Student: The target is UPF0102 protein FE782_22950 from Paenibacillus: MNGGRRKATGAAGEAAAAAYLRSVGYAVVASNWRCRYGEVDLVAEAKDGALVFVEVRTRSEGTLGRFGAPLESITPKKQATLRRCAQSYLQRLPSAPAAVRFDCIGVVLDADGRSVSINHVDNAF

The starting nanobody, numbered sequentially along its chain, is: QVQLVESGGGVVQTGDSLMLSCTVSGHISRPYIMGWFRQTPRKQREFVAAIGRDGEFKIYGNSVKGRFTVSRDNAKNMVYLRMNSLKPEDTAVYFCAVLLPGTFNTNDPNSYNYWGQGTQVTVSS

This is the structural model for those sequences.
């Protein structure tokens, strides 16, 4: 588990990502969804019927982040964890969604916890 | 065809306030983010602010945070940028732009799909 500073920053980043997703027409159906294999930061339904499992990456402004820098790849271990969590989530649904997708959203926060930028990569893996 | 028209630019003094408007005409079938950018002759376009469809998701560039406010009136298809405490450094052509959902970075002008022609703001010392 992350330390207290990491958790507070991560929660602000996840809230910002959720607000962004809603603002462009996604329905956020779960946050911090846990199963025995791990946690999914956000689960969202896209307008086209896809169920999207979202990894949120949060950075503080003023760290060496360059504007426009690409998000780091999600490690194979993290990908496997997310796929297992997604399978667990899907088993609870009454019917299969039209598609399943794994996205990554990068959020840069200022010192006050406000978003400075959003970087969204659909189909990150 | 989608067209964006900025208005409200002009010449003001240091410390003054000014409000820019952006009228969006034409049909955009999906929710979108509106962005404001600015440009001086010697520099590339600088991100100023962005606002989501519902008016709740907002991002500000560091140079304007605390001084500028973005807002949106969907009934009128208008987006506004209120600029307070203006400085000579805010002198630029201001553009509004539409960002469609997908893979993007909110602060990257190359992510934006439609652009207005711009309105000049000049802040005298």

Tutor: Every structure and binding change here comes from a computational model, with nothing measured.

Student: Would F57N hurt how this binder sticks to the target?

Tutor: Yes, it's predicted to hurt. The binder's F57, in CDR2, lies against target Y20, S23 and I118. Asparagine reaches A19 instead and hydrogen-bonds to its backbone, but that probably cannot repay the loss of a broad ring covering a largely hydrophobic patch.

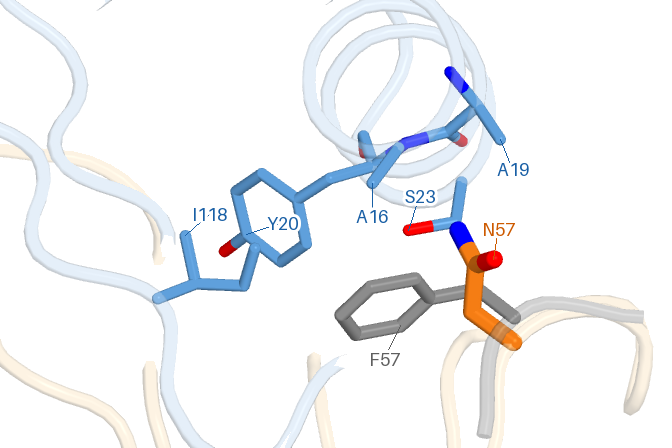
F57N near target A19, Y20, S23 and I118, with the old side chain gray, the new one orange and target residues blue. Throughout, dashed lines are the polar contacts of just the one model drawn; the text counts only contacts that most of the models share.

Student: What's the verdict on D54L+I59V?

Tutor: Very unfavourable, with much weaker predicted binding. In CDR2, D54 only grazes target S23, while I59 rests along the target's S115, V116 and S117. The mutant has no reliable placement. Shortening I59 may loosen that fit, but the leucine could also be responsible.

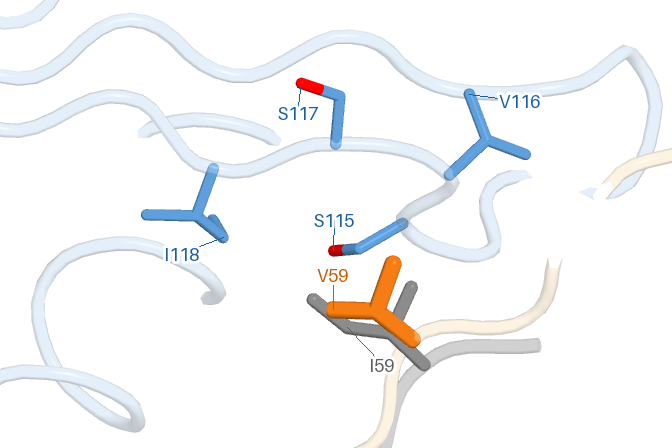
I59V beside target residues S115 to I118.

Student: Does P31F+F57A make this a weaker binder?

Tutor: Yes, far weaker in the prediction, and the model cannot dock it confidently. P31 in CDR1 normally leans on target V24, and alanine at 57 removes the ring covering target Y20 and I118. That fits the F57N result, though the bulky substitution at 31 may contribute.

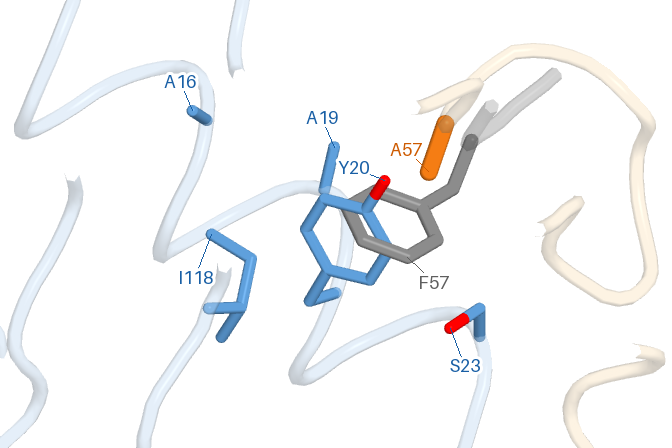
F57A with target A19, Y20, S23 and I118.

Student: Quick sanity check on N107Y+D108G: gain, loss, or wash?

Tutor: A large predicted loss. N107 in CDR3 hydrogen-bonds to the backbone of target V116 and touches S117, while its neighbour D108 has no lasting contact. No dependable complex emerges. Tyrosine may be too big to replace the amide, or glycine may loosen the loop.

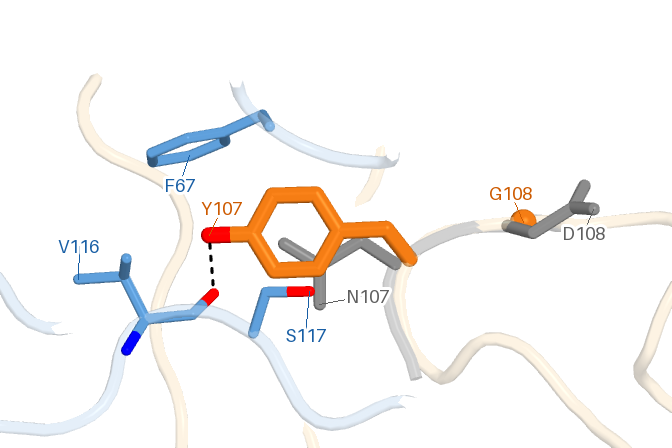
N107Y+D108G near target F67, V116 and S117.

Student: Would R53K hurt binding?

Tutor: No, likely no real effect. R53 in CDR2 bonds backbone to backbone with target S23, whereas lysine only brushes that residue. The charge is kept and the original bond did not use the side chain, which may explain the tolerance, although the bond itself drops out.

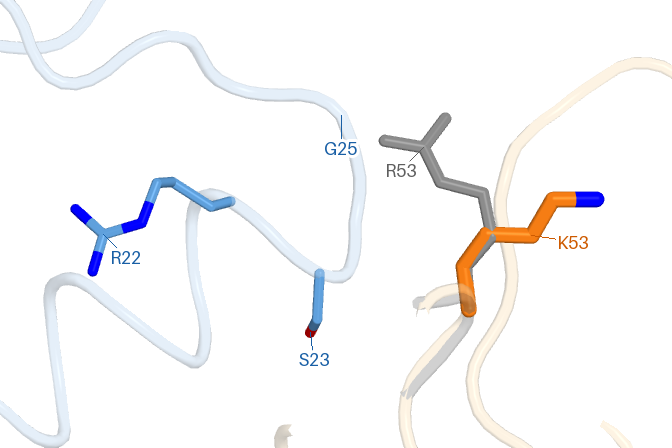
R53K alongside target R22, S23 and G25.

Student: How does T103Y+F104I fare?

Tutor: Unfavourably, with weaker binding expected. In CDR3, T103 touches target V121 and hydrogen-bonds to D122's side chain and backbone. Tyrosine gives this up and merely skims N119 and H120. Isoleucine at 104 keeps the contact with target Y20 and the backbone bond to H120, but loses the ring's packing against H120. Either loss could matter, and a new contact between binder P31 and target G25 does not compensate.

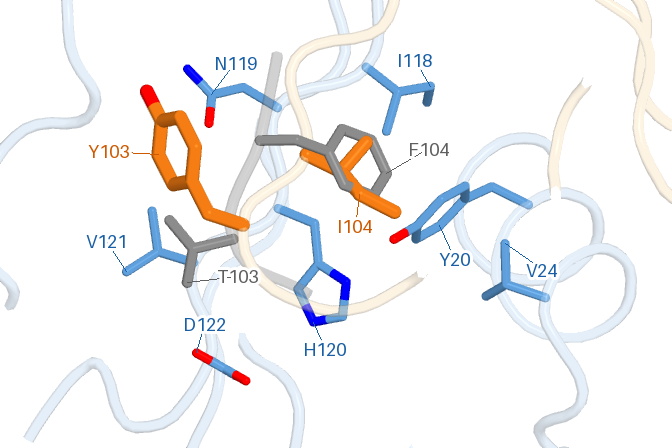
T103Y+F104I with target Y20, H120, V121 and D122.

Student: Does I33Q+N107Y weaken the binder?

Tutor: Yes, greatly, the model predicts, and it finds no convincing binding position. I33 in CDR1 sits against target Y20 and V24, a nonpolar surface that probably suits glutamine poorly. N107Y again removes the amide bonded to target V116, but it has not appeared alone, so I can't apportion the damage.

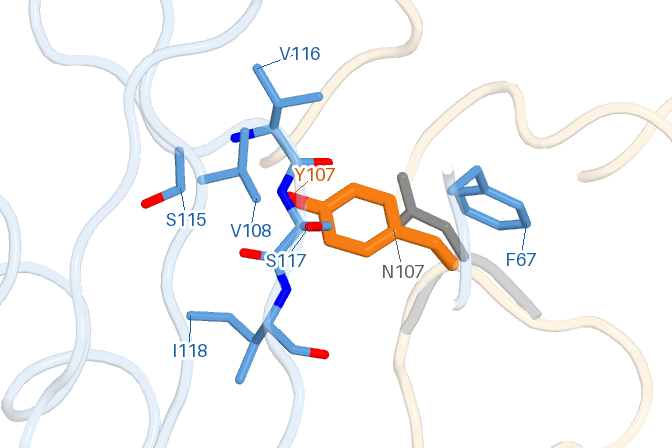
N107Y, overlaid on the earlier design's pose, near target S115 to I118.

Student: T106I: gain, loss, or wash?

Tutor: A predicted wash. T106 in CDR3 bonds to the backbone of target I118 through both its own backbone and its hydroxyl. Isoleucine keeps the backbone pairing and lies against S117 and I118. Binder F104 and N107 also gain hydrogen bonds to target N119 and S117, respectively. These additions plausibly offset the missing hydroxyl. The starting sequence remains the best design so far.

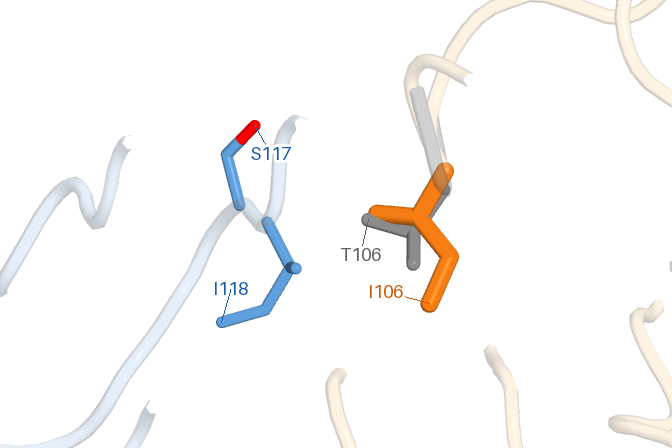
T106I against target S117 and I118.

Student: Is G52K going to hurt?

Tutor: Yes, it's predicted to hurt badly. G52 in CDR2 lies just within reach of target S23. With lysine, the nanobody docks differently, and K52 hydrogen-bonds to the backbone of target A69. I infer that the original arrangement has no room for a long side chain there.

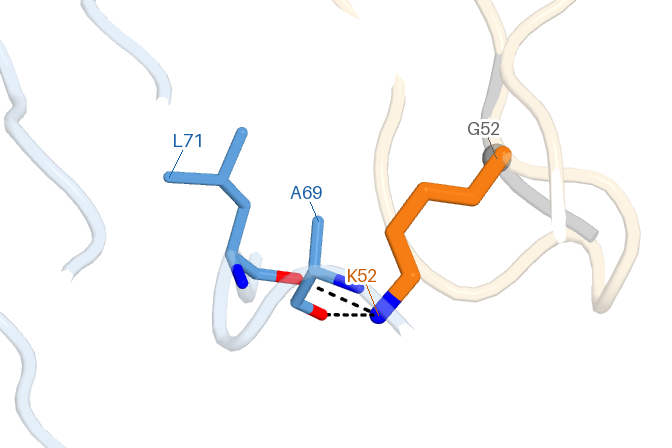
G52K near target A69 and L71, with the earlier binder superimposed on the mutant's pose.

Student: What's the verdict on T106F+D108T?

Tutor: Strongly unfavourable for predicted binding, with no trustworthy docking. Isoleucine was tolerated at 106, so losing the hydroxyl bond to target I118 seems an insufficient explanation. A ring may crowd the backbone pairing, or D108 may support the loop despite having no stable target contact.

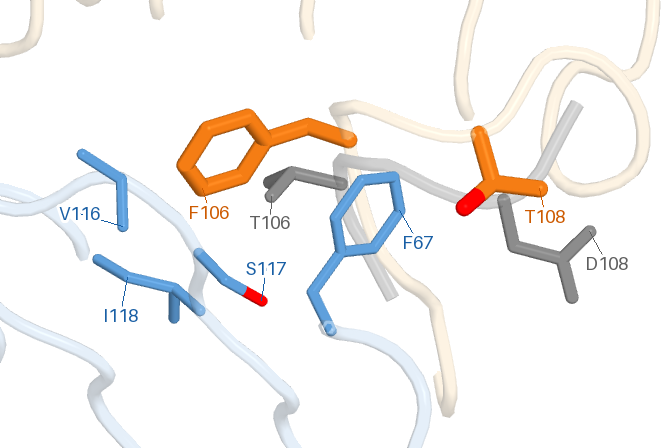
T106F+D108T near target F67, V116, S117 and I118.

Student: Does Y32N make it a weaker binder?

Tutor: No, a stronger one in the model. Y32 in CDR1 has no consistent contact, and asparagine only just reaches target V24, so the contacts don't explain the gain. The smaller residue might help its neighbours P31 and I33 settle. Y32N is carried forward in the best design so far.

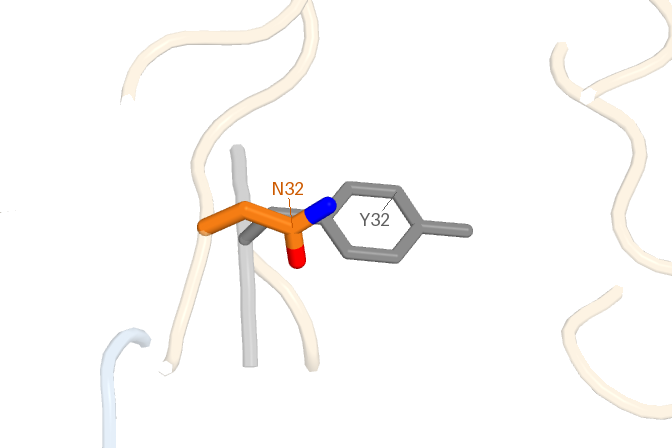
Y32N, with no target residue close enough to be drawn.

Student: Quick check on I33P+T103N: gain, loss, or wash?

Tutor: A heavy loss, as computed, and the complex is too uncertain to read new contacts from. Proline replaces the side chain against target Y20 and V24 and may distort CDR1. Asparagine is polar, but may not reproduce threonine's bonds to target D122. Either could be at fault.

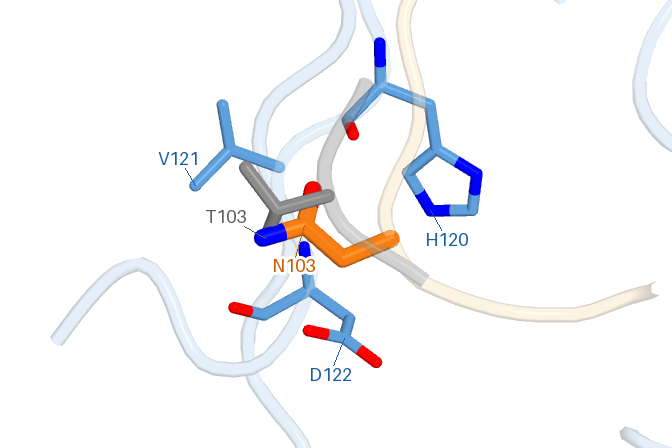
T103N beside target H120, V121 and D122.

Student: Would R53W+E56K hurt how it sticks?

Tutor: No, it should help, actually. W53 keeps the backbone bond to target S23, and position 56, also in CDR2, makes no persistent contact before or after. Binder P31 gains a contact with target K47. The benefit may be indirect, and neither substitution can claim it alone. Both join Y32N in the best design so far.

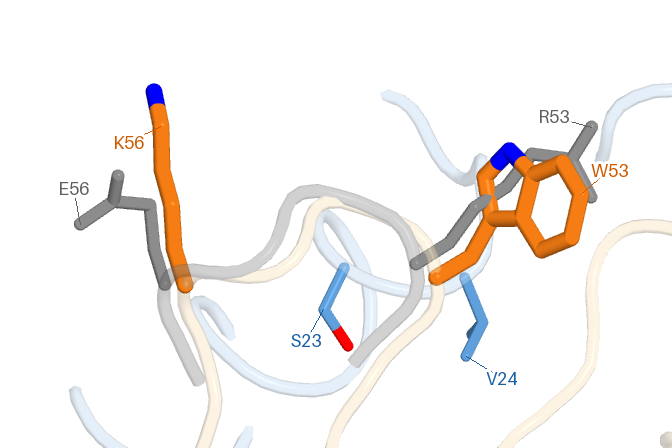
R53W+E56K near target S23 and V24.

Student: What do the predictions make of G102Q?

Tutor: Unfavourable, with weaker binding expected. Glycine and glutamine at this CDR3 position both only graze target H120 and D122. Elsewhere, binder P101 gains target V24 and binder F104 gains target I118, while binder F57 loses target S115. Those shifts give no clear cause, but the loop may need glycine's flexibility just before T103.

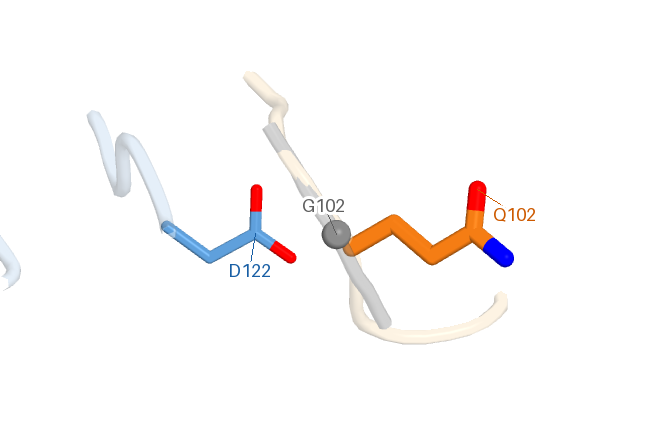
G102Q next to target D122.

Student: Does T103H weaken binding?

Tutor: Yes, it's modelled as weaker. Histidine still rests against target V121, but threonine's hydrogen bonds to D122 disappear, and binder F57 loses touch with target S115. With T103 changed on its own, the likely lesson is that its small hydroxyl is placed just right for D122.

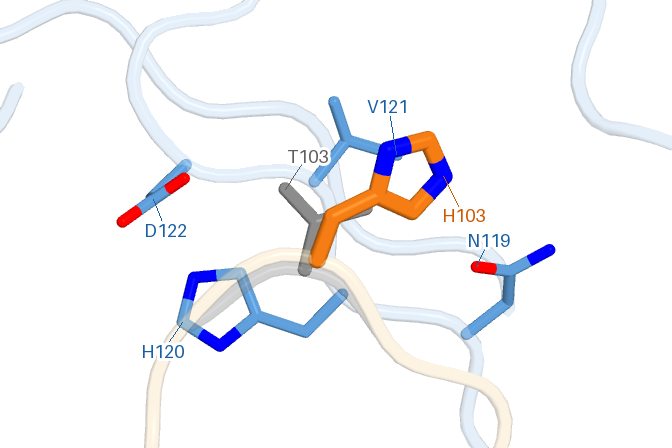
T103H with target residues N119 to D122.

Student: And G102P+D108S: gain, loss, or wash?

Tutor: A large predicted loss. Proline presses against target D122, closer than glycine came, but binder T103 loses target V121, and binder D54 loses a backbone bond it had acquired with target S23. Serine at 108 gives up a faint contact with target F67. A stiffened CDR3 would fit the G102Q result, though the serine's share is unknown.

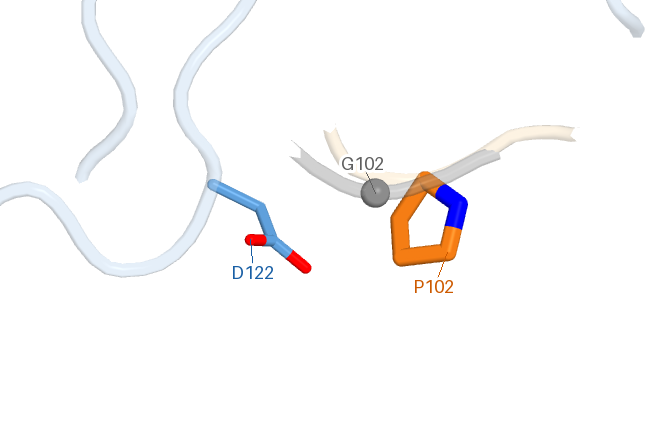
G102P next to target D122.

Student: Would T103K hurt?

Tutor: Yes, it's expected to. Lysine might look like a natural partner for the target's acidic D122, yet no salt bridge appears. Like histidine, it keeps the V121 contact and loses the hydrogen bonds to D122. Length and geometry seem to matter more here than opposite charge.

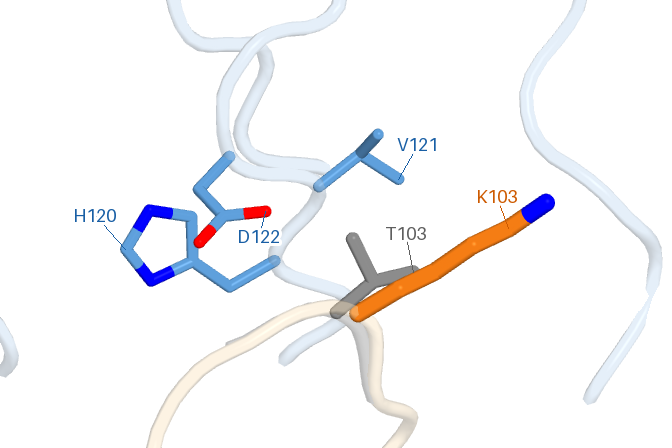
T103K beside target H120, V121 and D122.

Student: What's the verdict on P101L?

Tutor: Favourable: predicted binding improves. P101 in CDR3 has no regular partner, whereas leucine reaches target V24, a good nonpolar match. Binder D54 also gains a hydrogen bond to target S23, although binder I33 loses target Y20. Better coverage of V24 probably contributes, and the substitution is kept.

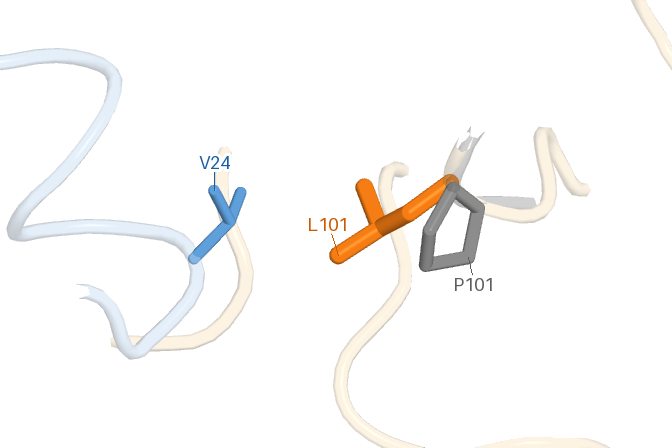
P101L beside target V24.

Student: Which design comes out best overall?

Tutor: The one carrying Y32N+R53W+E56K+P101L, which has a confidently modelled interface and is predicted to bind far better than the start: QVQLVESGGGVVQTGDSLMLSCTVSGHISRPNIMGWFRQTPRKQREFVAAIGWDGKFKIYGNSVKGRFTVSRDNAKNMVYLRMNSLKPEDTAVYFCAVLLLGTFNTNDPNSYNYWGQGTQVTVSS

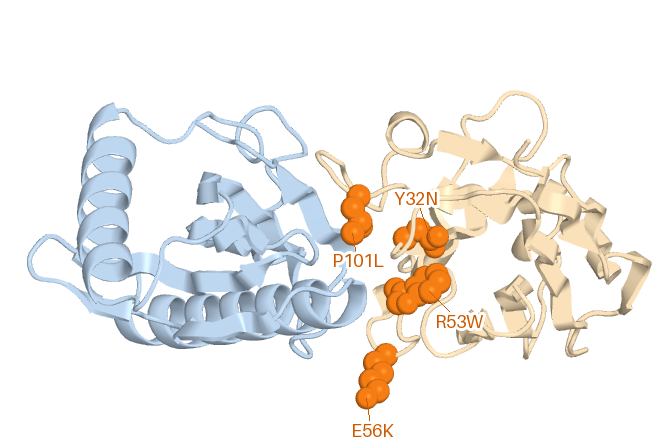
The whole final complex, with the target pale blue, the binder pale orange and side chains that differ from the start as orange spheres.

Student: So what does this target want from a binder?

Tutor: The predictions favor covering the helix at target A19 to V24 while following the strand from V116 to V121. On the helix, they favor nonpolar side chains: the binder's F57 and F104 rings against target Y20, and its P31, I33 and L101 around target V24. Binder positions 53 and 54 hold target S23 through their backbones, and 53 accepts quite different side chains.

Along the strand, binder F104 and T106 pair backbones with target H120 and I118, and either threonine or isoleucine suits 106. The model prefers threonine at 103 for its bonds to target D122. Binder I59 lies along target S115 to I118, and binder N107 bonds to target V116, though neither was changed alone. The framework's N62 and K65 meet target E61 and D110, but their importance is untested.

The predictions argue against replacing F57 with a small polar residue, putting larger side chains at 103, or giving up the glycines at 52 and 102. Rings at 106 or 107 and changes at 33 or 108 also warrant caution, though that evidence comes only from paired substitutions. What they favor is keeping the central contacts and adjusting nearby positions that had little side-chain contact to lose.